# Side-chain swaps in a minibinder against a YkgJ family protein

The target is a YkgJ family cysteine cluster protein from the TACK group.

Target sequence: MTSLNVILPDSGFRCRQCGVCCKSSPPDISFREQEKIEAKGFAGFLEDPNDFSNRAIRRKRDGSCVFFTEENTCQIHDVKPSICRLEPFVIKDIDFKGNRILLALNSLAVKNCKGLCRGKMDASEDITRAAQTIVEDSMEIIAAKMGLPVGDRRVVSLTRKLLCL

Starting minibinder: MRYMNEYFFSIFNRIYRSAREVRELRRRGDERAARRVFRDMIRYVRRAARRAGIEFDDEFRDAIIDLFDQAYDYLNE

A model of the two together, with the target as the first chain:
Amino acid sequence: MTSLNVILPDSGFRCRQCGVCCKSSPPDISFREQEKIEAKGFAGFLEDPNDFSNRAIRRKRDGSCVFFTEENTCQIHDVKPSICRLEPFVIKDIDFKGNRILLALNSLAVKNCKGLCRGKMDASEDITRAAQTIVEDSMEIIAAKMGLPVGDRRVVSLTRKLLCL
Amino acid sequence: MRYMNEYFFSIFNRIYRSAREVRELRRRGDERAARRVFRDMIRYVRRAARRAGIEFDDEFRDAIIDLFDQAYDYLNE
């Protein structure tokens, strides 16, 4: 499958490492992402390890991500999940026929992300790759759950509906 | 419009599991239990939306029901 072309919104962005996204919404992760984090020596980081339908990283008592430190750093920064790499953006639409992924600003991030600015978008290649990976990983997970091949029309349809909620 | 990036896999996994369970309960004629499973799925998604800071409005609920209906229909193919 050819890499989908990612259309970035007309927004400047420079991460200020304020920690807002790490405090408010720890992500769901793919199986591939889980393996990468485990390879770094971490365990016990899923919200419910006995419920395979719950892919969310666990929260600390204060509601923040378990990997977020008092020093405003992420313990797994070098293997951050694609959802975290996509912040403050979300997938708005996917056109598989036109080979495009359309990104938009997360409506909550507009209010909360201190990195949004006029001017240049930093790390645009990382954001692009994150969006492509989320689409690819989501199709793999949906296909596996349904017992269908990744290119099956039902898998493609459900992936688009899920990611564009 | 709402975006649930943070909980994609958990939401899909719950919807799919619920569709399978509803199908099985309906095949046994237990409509009351099937309705409970469906209602519990909706409550789960509402909680996930709240954790993500997303309002659970009528448009979002209808999109979740549409996902459930598609998964349910595919299970019956």

Nothing here is tested at the bench: all structures and binding effects are model predictions.

## The opening loop and helices 1 and 3

The first mutant swaps E to A at position 6 and F to E at position 9, and predicted binding is far weaker. No reliable pose emerges. In the baseline, binder loop residue E6 touches target S25, while F9 in helix 1 lies against target D28, I29, S138 and I141. A carboxylate may be unwelcome beside D28 and the isoleucines, though neither swap is isolated.

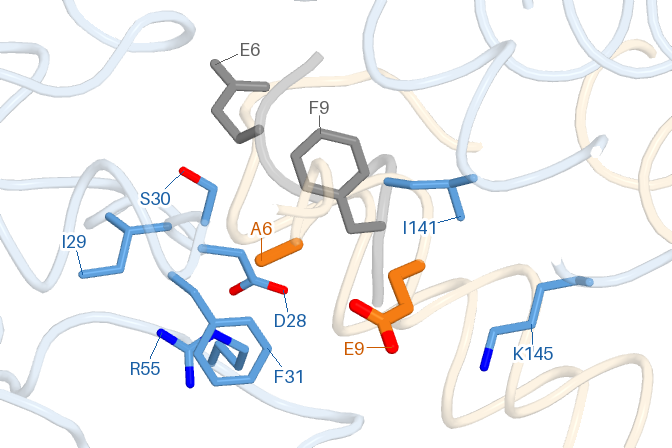
E to A at position 6 and F to E at position 9 near target D28, I29 and I141, with old side chains gray, new ones orange and target residues blue. Dashes in these pictures mark polar contacts in a single prediction; a bond that most other predictions lack is treated as absent in the text.

Swapping F to I at position 9, I to V at position 64 and Q to E at position 70 makes predicted binding far stronger. Binder I9 keeps most of the ring's contacts, and V64 in helix 3 only grazes target L165. Binder E70, formerly just resting against target K161, now forms a salt bridge with it and hydrogen-bonds to target S157. That pairing is a plausible contributor, and all three swaps enter the baseline.

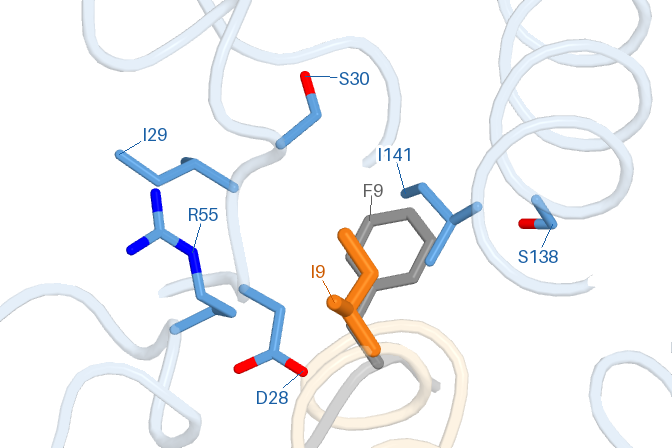
F to I at position 9, beside target D28, I29, R55 and I141.

With Y to S at position 3 and E to L at position 70, the mutant is far inferior by the score. Binder loop position 3 shifts from target N106 to V90. Leucine still touches target L158 but cannot make the bonds to S157 and K161, a likely cost.

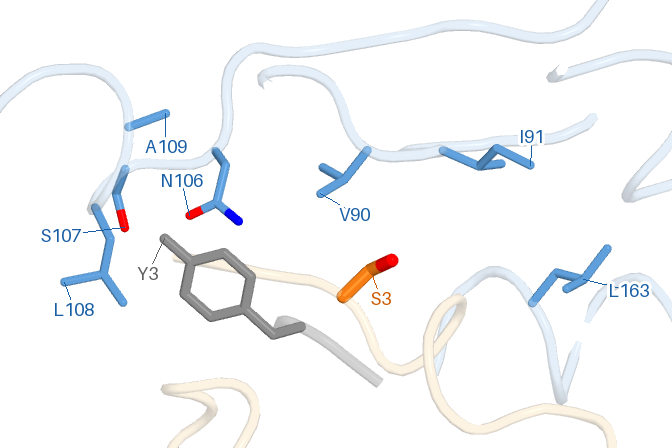
Y to S at position 3, near target V90 and N106.

L to R at position 67 greatly weakens predicted binding. No dependable pose remains. This helix 3 leucine nestles among target L158, K161, L162 and L165, a greasy patch with a positive neighbor that probably rejects arginine's charge.

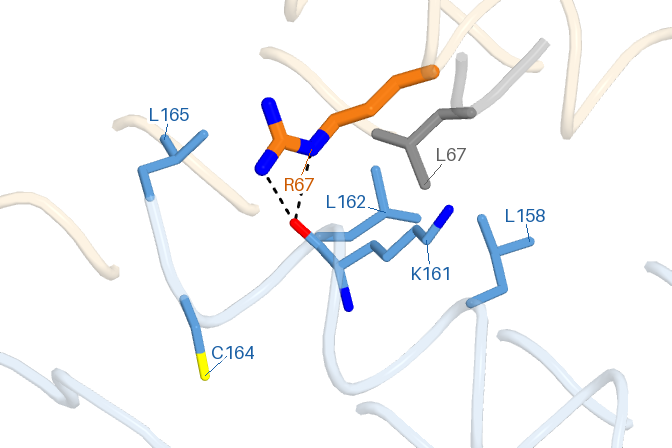
L to R at position 67, among target L158, K161, L162 and L165.

N to W at position 5 with N to S at position 13 is far inferior by the score. The model cannot place this mutant confidently. Binder N5, in the loop, brushes target I83, V90 and L163, where tryptophan may not fit. Serine may be too short to copy the hydrogen bond from binder N13 in helix 1 to target S53's backbone.

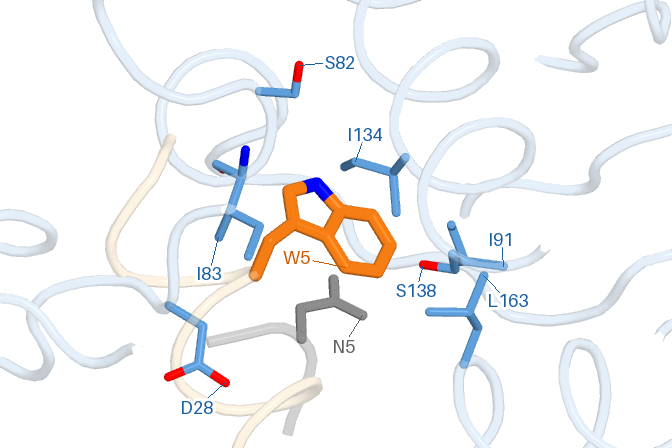
N to W at position 5, laid onto the earlier pose near target I83, I91 and L163.

The next mutant combines S to G at position 10, R to H at position 17 and D to S at position 66, and predicted binding is weaker. In helix 1, glycine loses serine's hydrogen bonds to target D28 and R55, and histidine trades a salt bridge with target D51 for a hydrogen bond to target K145. In helix 3, the salt bridge to target K161 becomes a hydrogen bond. Any of these losses could matter.

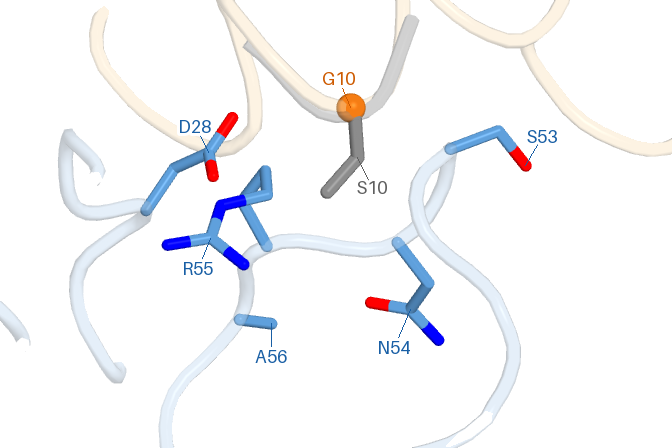
S to G at position 10, beside target D28, S53 and R55.

Predicted binding is much weaker after Y to N at position 16. The pose becomes uncertain. This helix 1 ring lies against target K145 and M146, whose long side chains asparagine is probably too small to cover.

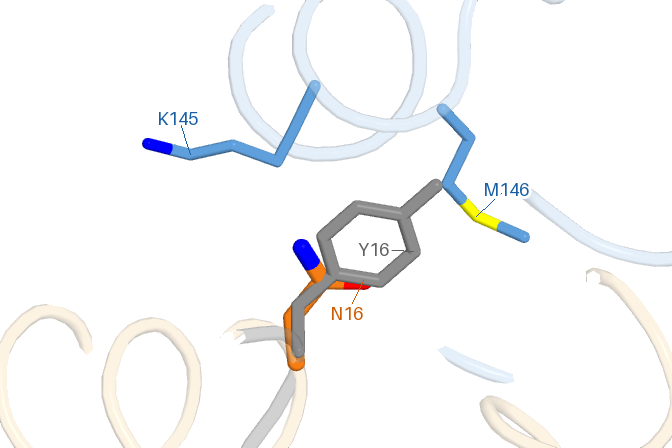
Y to N at position 16, laid onto the earlier pose beside target K145 and M146.

## The interface edge

Y to H at position 44 with A to L at position 63 proves far inferior by the score. No trustworthy pose is found. Binder Y44 in helix 2 only skims target N54, as A63 in helix 3 does target L165, so these contacts do not explain the drop.

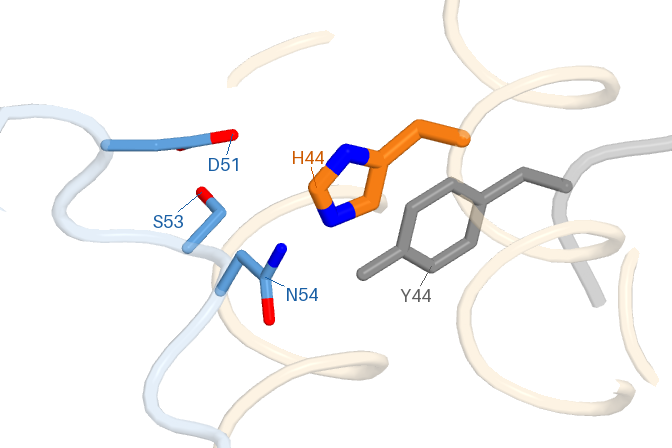
Y to H at position 44, near target D51, S53 and N54.

## Around target D28

Swapping E to R at position 6, S to K at position 10 and F to L at position 12 leaves predicted binding far weaker. Placement is unreliable. The long basic side chains may crowd target D28 despite their complementary charge, and leucine may underfill the helix 1 ring's site among target I142, K145 and L162.

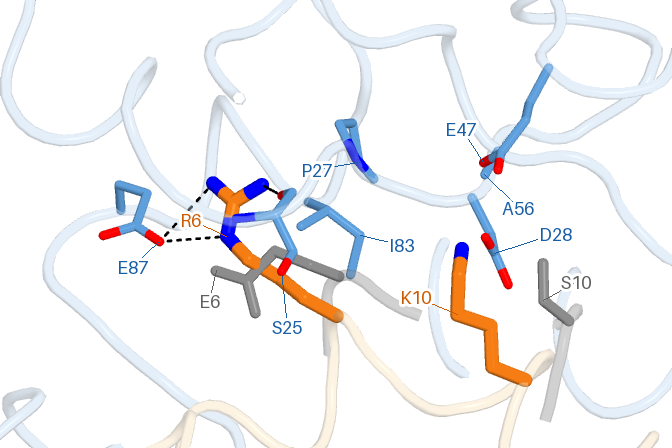
E to R at position 6 and S to K at position 10, near target S25, D28 and E87.

E to G at position 6 gives stronger predicted binding and becomes the baseline. Glycine gives up contact with target S25 but keeps the backbone hydrogen bond to target D28, and no longer holds a negative charge near target E87. Less repulsion or a freer backbone may explain the gain. The earlier alanine and arginine came with other swaps, so they cannot settle which.

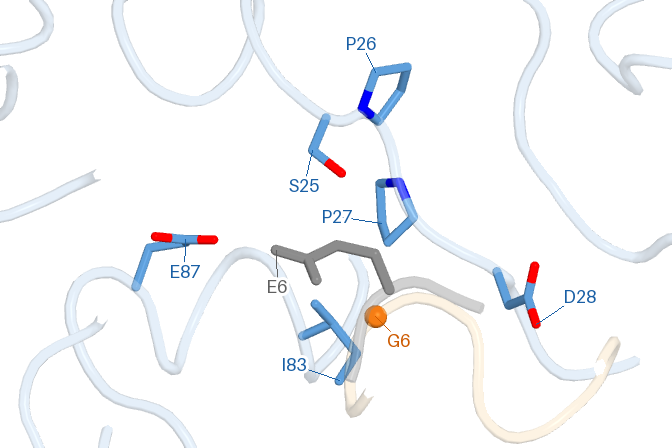
E to G at position 6, near target S25, D28 and E87.

## Facing the target's C-terminal helix

N to D at position 13 with E to I at position 70 is far inferior by the score. Binder D13 gains a salt bridge to target K145 and still hydrogen-bonds to target S53. Binder I70 touches target L158 and K161 but loses the salt bridge and the bond to target S157, again suggesting that packing alone is insufficient here.

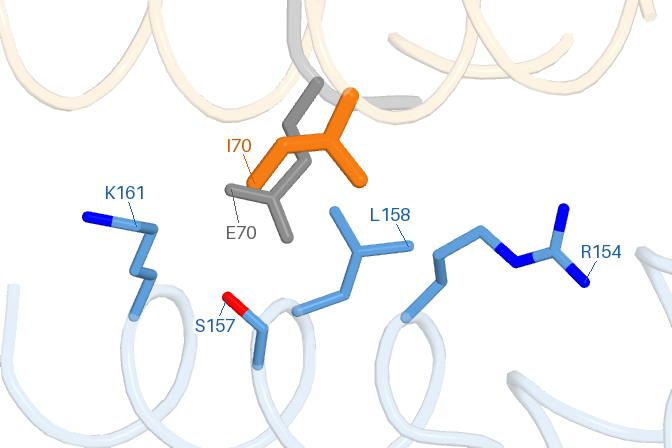
E to I at position 70, beside target S157, L158 and K161.

L to Y at position 67 makes predicted binding much weaker. Tyrosine touches target L158 and L162 just as leucine does, but binder N5 and Y7 lose hydrogen bonds to target L163 and S25. The bulkier ring may nudge the binder out of position.

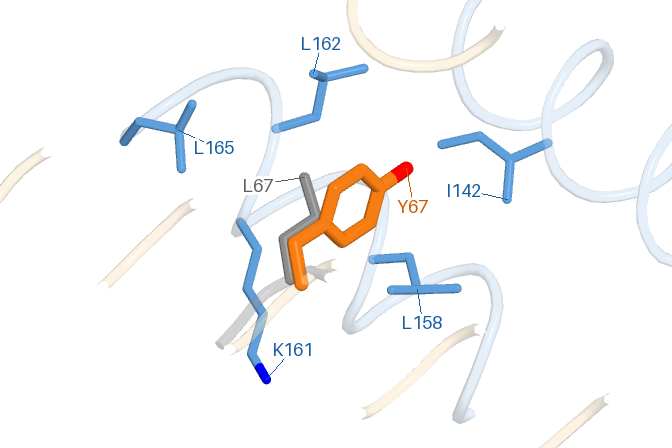
L to Y at position 67, near target L158, K161 and L162.

F to Y at position 8 with R to K at position 51 is superior by the score, and both swaps join the baseline. The helix 1 ring still sits among target I83, I134, S138, L162 and L163. In helix 2, lysine keeps arginine's salt bridge to target E47. These unchanged contacts leave the gain unexplained.

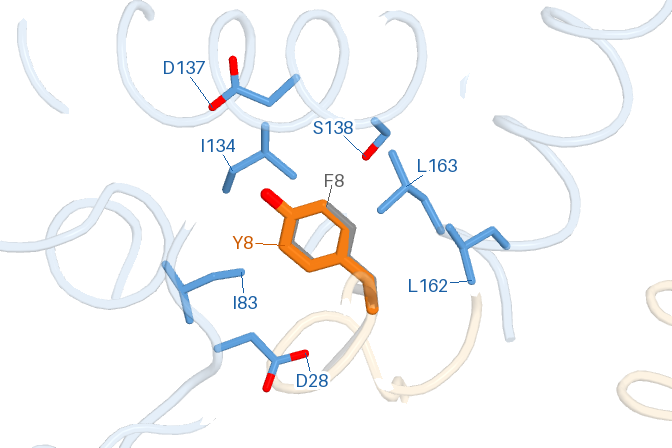
F to Y at position 8, among target I83, I134, S138 and L162.

M to I at position 4 leaves predicted binding about level, so the baseline keeps methionine. This loop position trades a backbone hydrogen bond with target L165 for packing against it, apparently an even exchange.

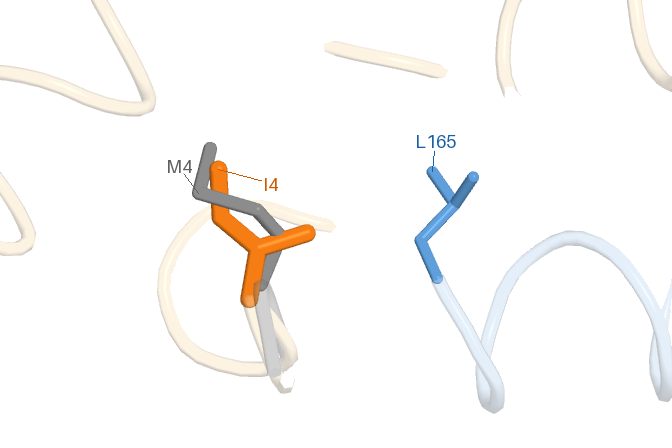
M to I at position 4, beside target L165.

## Aromatic and charged contacts

The mutant with Y to F at position 3, F to E at position 12 and E to Y at position 70 is far inferior by the score. It has no credible pose. Binder Y3, against target V90 and K92, loses only a hydroxyl. Likelier costs are a charge at position 12 amid target I142, M146 and L162, and a neutral residue at position 70 opposite target K161.

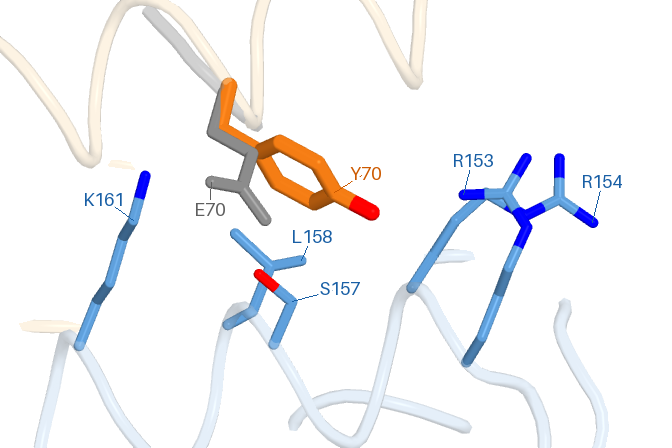
E to Y at position 70, laid onto the earlier pose near target S157, L158 and K161.

Predicted binding is far weaker with Y to L at position 8 and F to I at position 12. The model finds no convincing arrangement. Both helix 1 rings meet target L162 within a largely hydrophobic surface, which smaller aliphatic side chains may fill poorly.

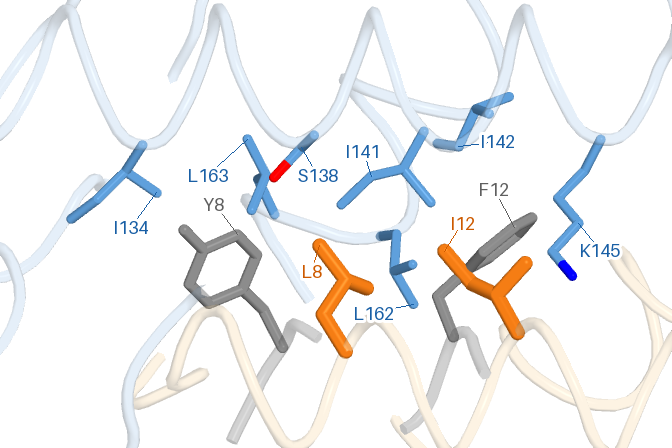
Y to L at position 8 and F to I at position 12, near target I134, I142 and L162.

Together, Y to D at position 7, N to D at position 13 and L to N at position 67 greatly weaken predicted binding. Binder loop position 7 loses hydrogen bonds to target S25 and P26 and brings a like charge near target D28. Binder D13 again pairs with target K145, while N67 bonds to target L162's backbone but loses leucine's hydrophobic packing. The new polar contacts apparently cannot compensate.

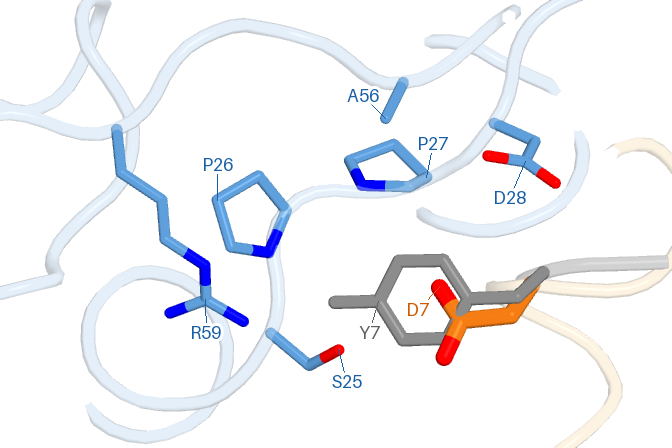
Y to D at position 7, near target S25, P26, D28 and A56.

E to L at position 77 is roughly equal by the score and is not kept. The binder's terminal residue loses its salt bridge to target R154, suggesting that this pair contributes little.

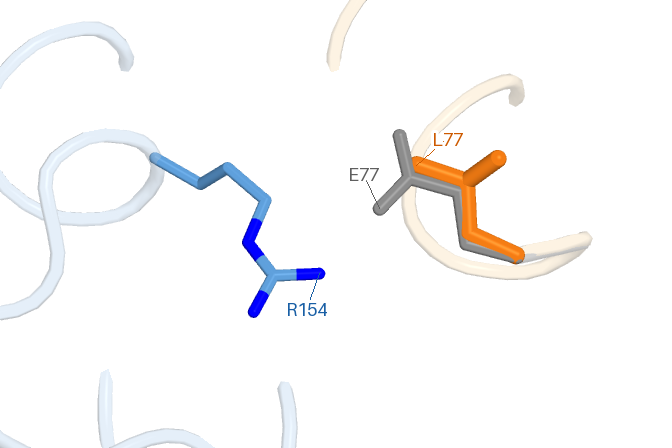
E to L at position 77, beside target R154.

## What the target favors

The best design is far superior to the start by the score, with a confidently predicted interface. It carries G6, Y8, I9, K51, V64 and E70.

Final sequence: MRYMNGYYISIFNRIYRSAREVRELRRRGDERAARRVFRDMIRYVRRAARKAGIEFDDEFRDAVIDLFDEAYDYLNE

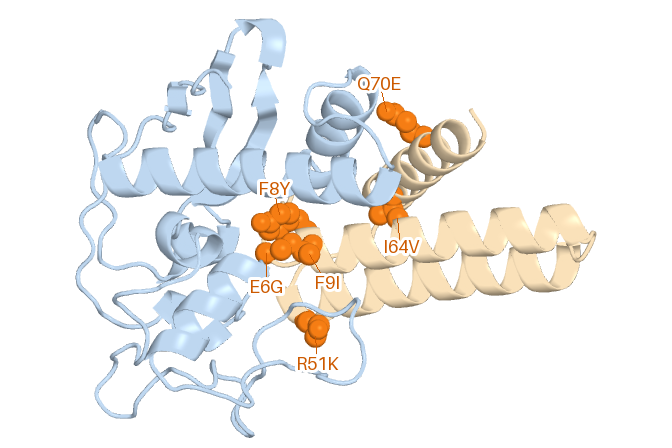
The final complex, with the target pale blue, the binder pale orange and side chains that differ from the start as orange spheres.

The predictions favor a hydrophobic center: binder rings at positions 8 and 12 around target L162, tyrosine at 16 against target K145 and M146, isoleucine at 9 near target I141, and leucine at 67 against target L158 and L162. Around it, they favor binder G6, Y7 and S10 at target D28, N13 at target S53, R17 opposite target D51, and acids at 66 and 70 facing target K161. Binder positions 4 and 77 appear more tolerant.

They disfavor arginine or tyrosine at position 67, shrinking Y16, and an acidic side chain at position 6. Mutants with several swaps also suggest, less firmly, avoiding acids at positions 7, 9 and 12, smaller replacements for the central rings, and uncharged residues at position 70.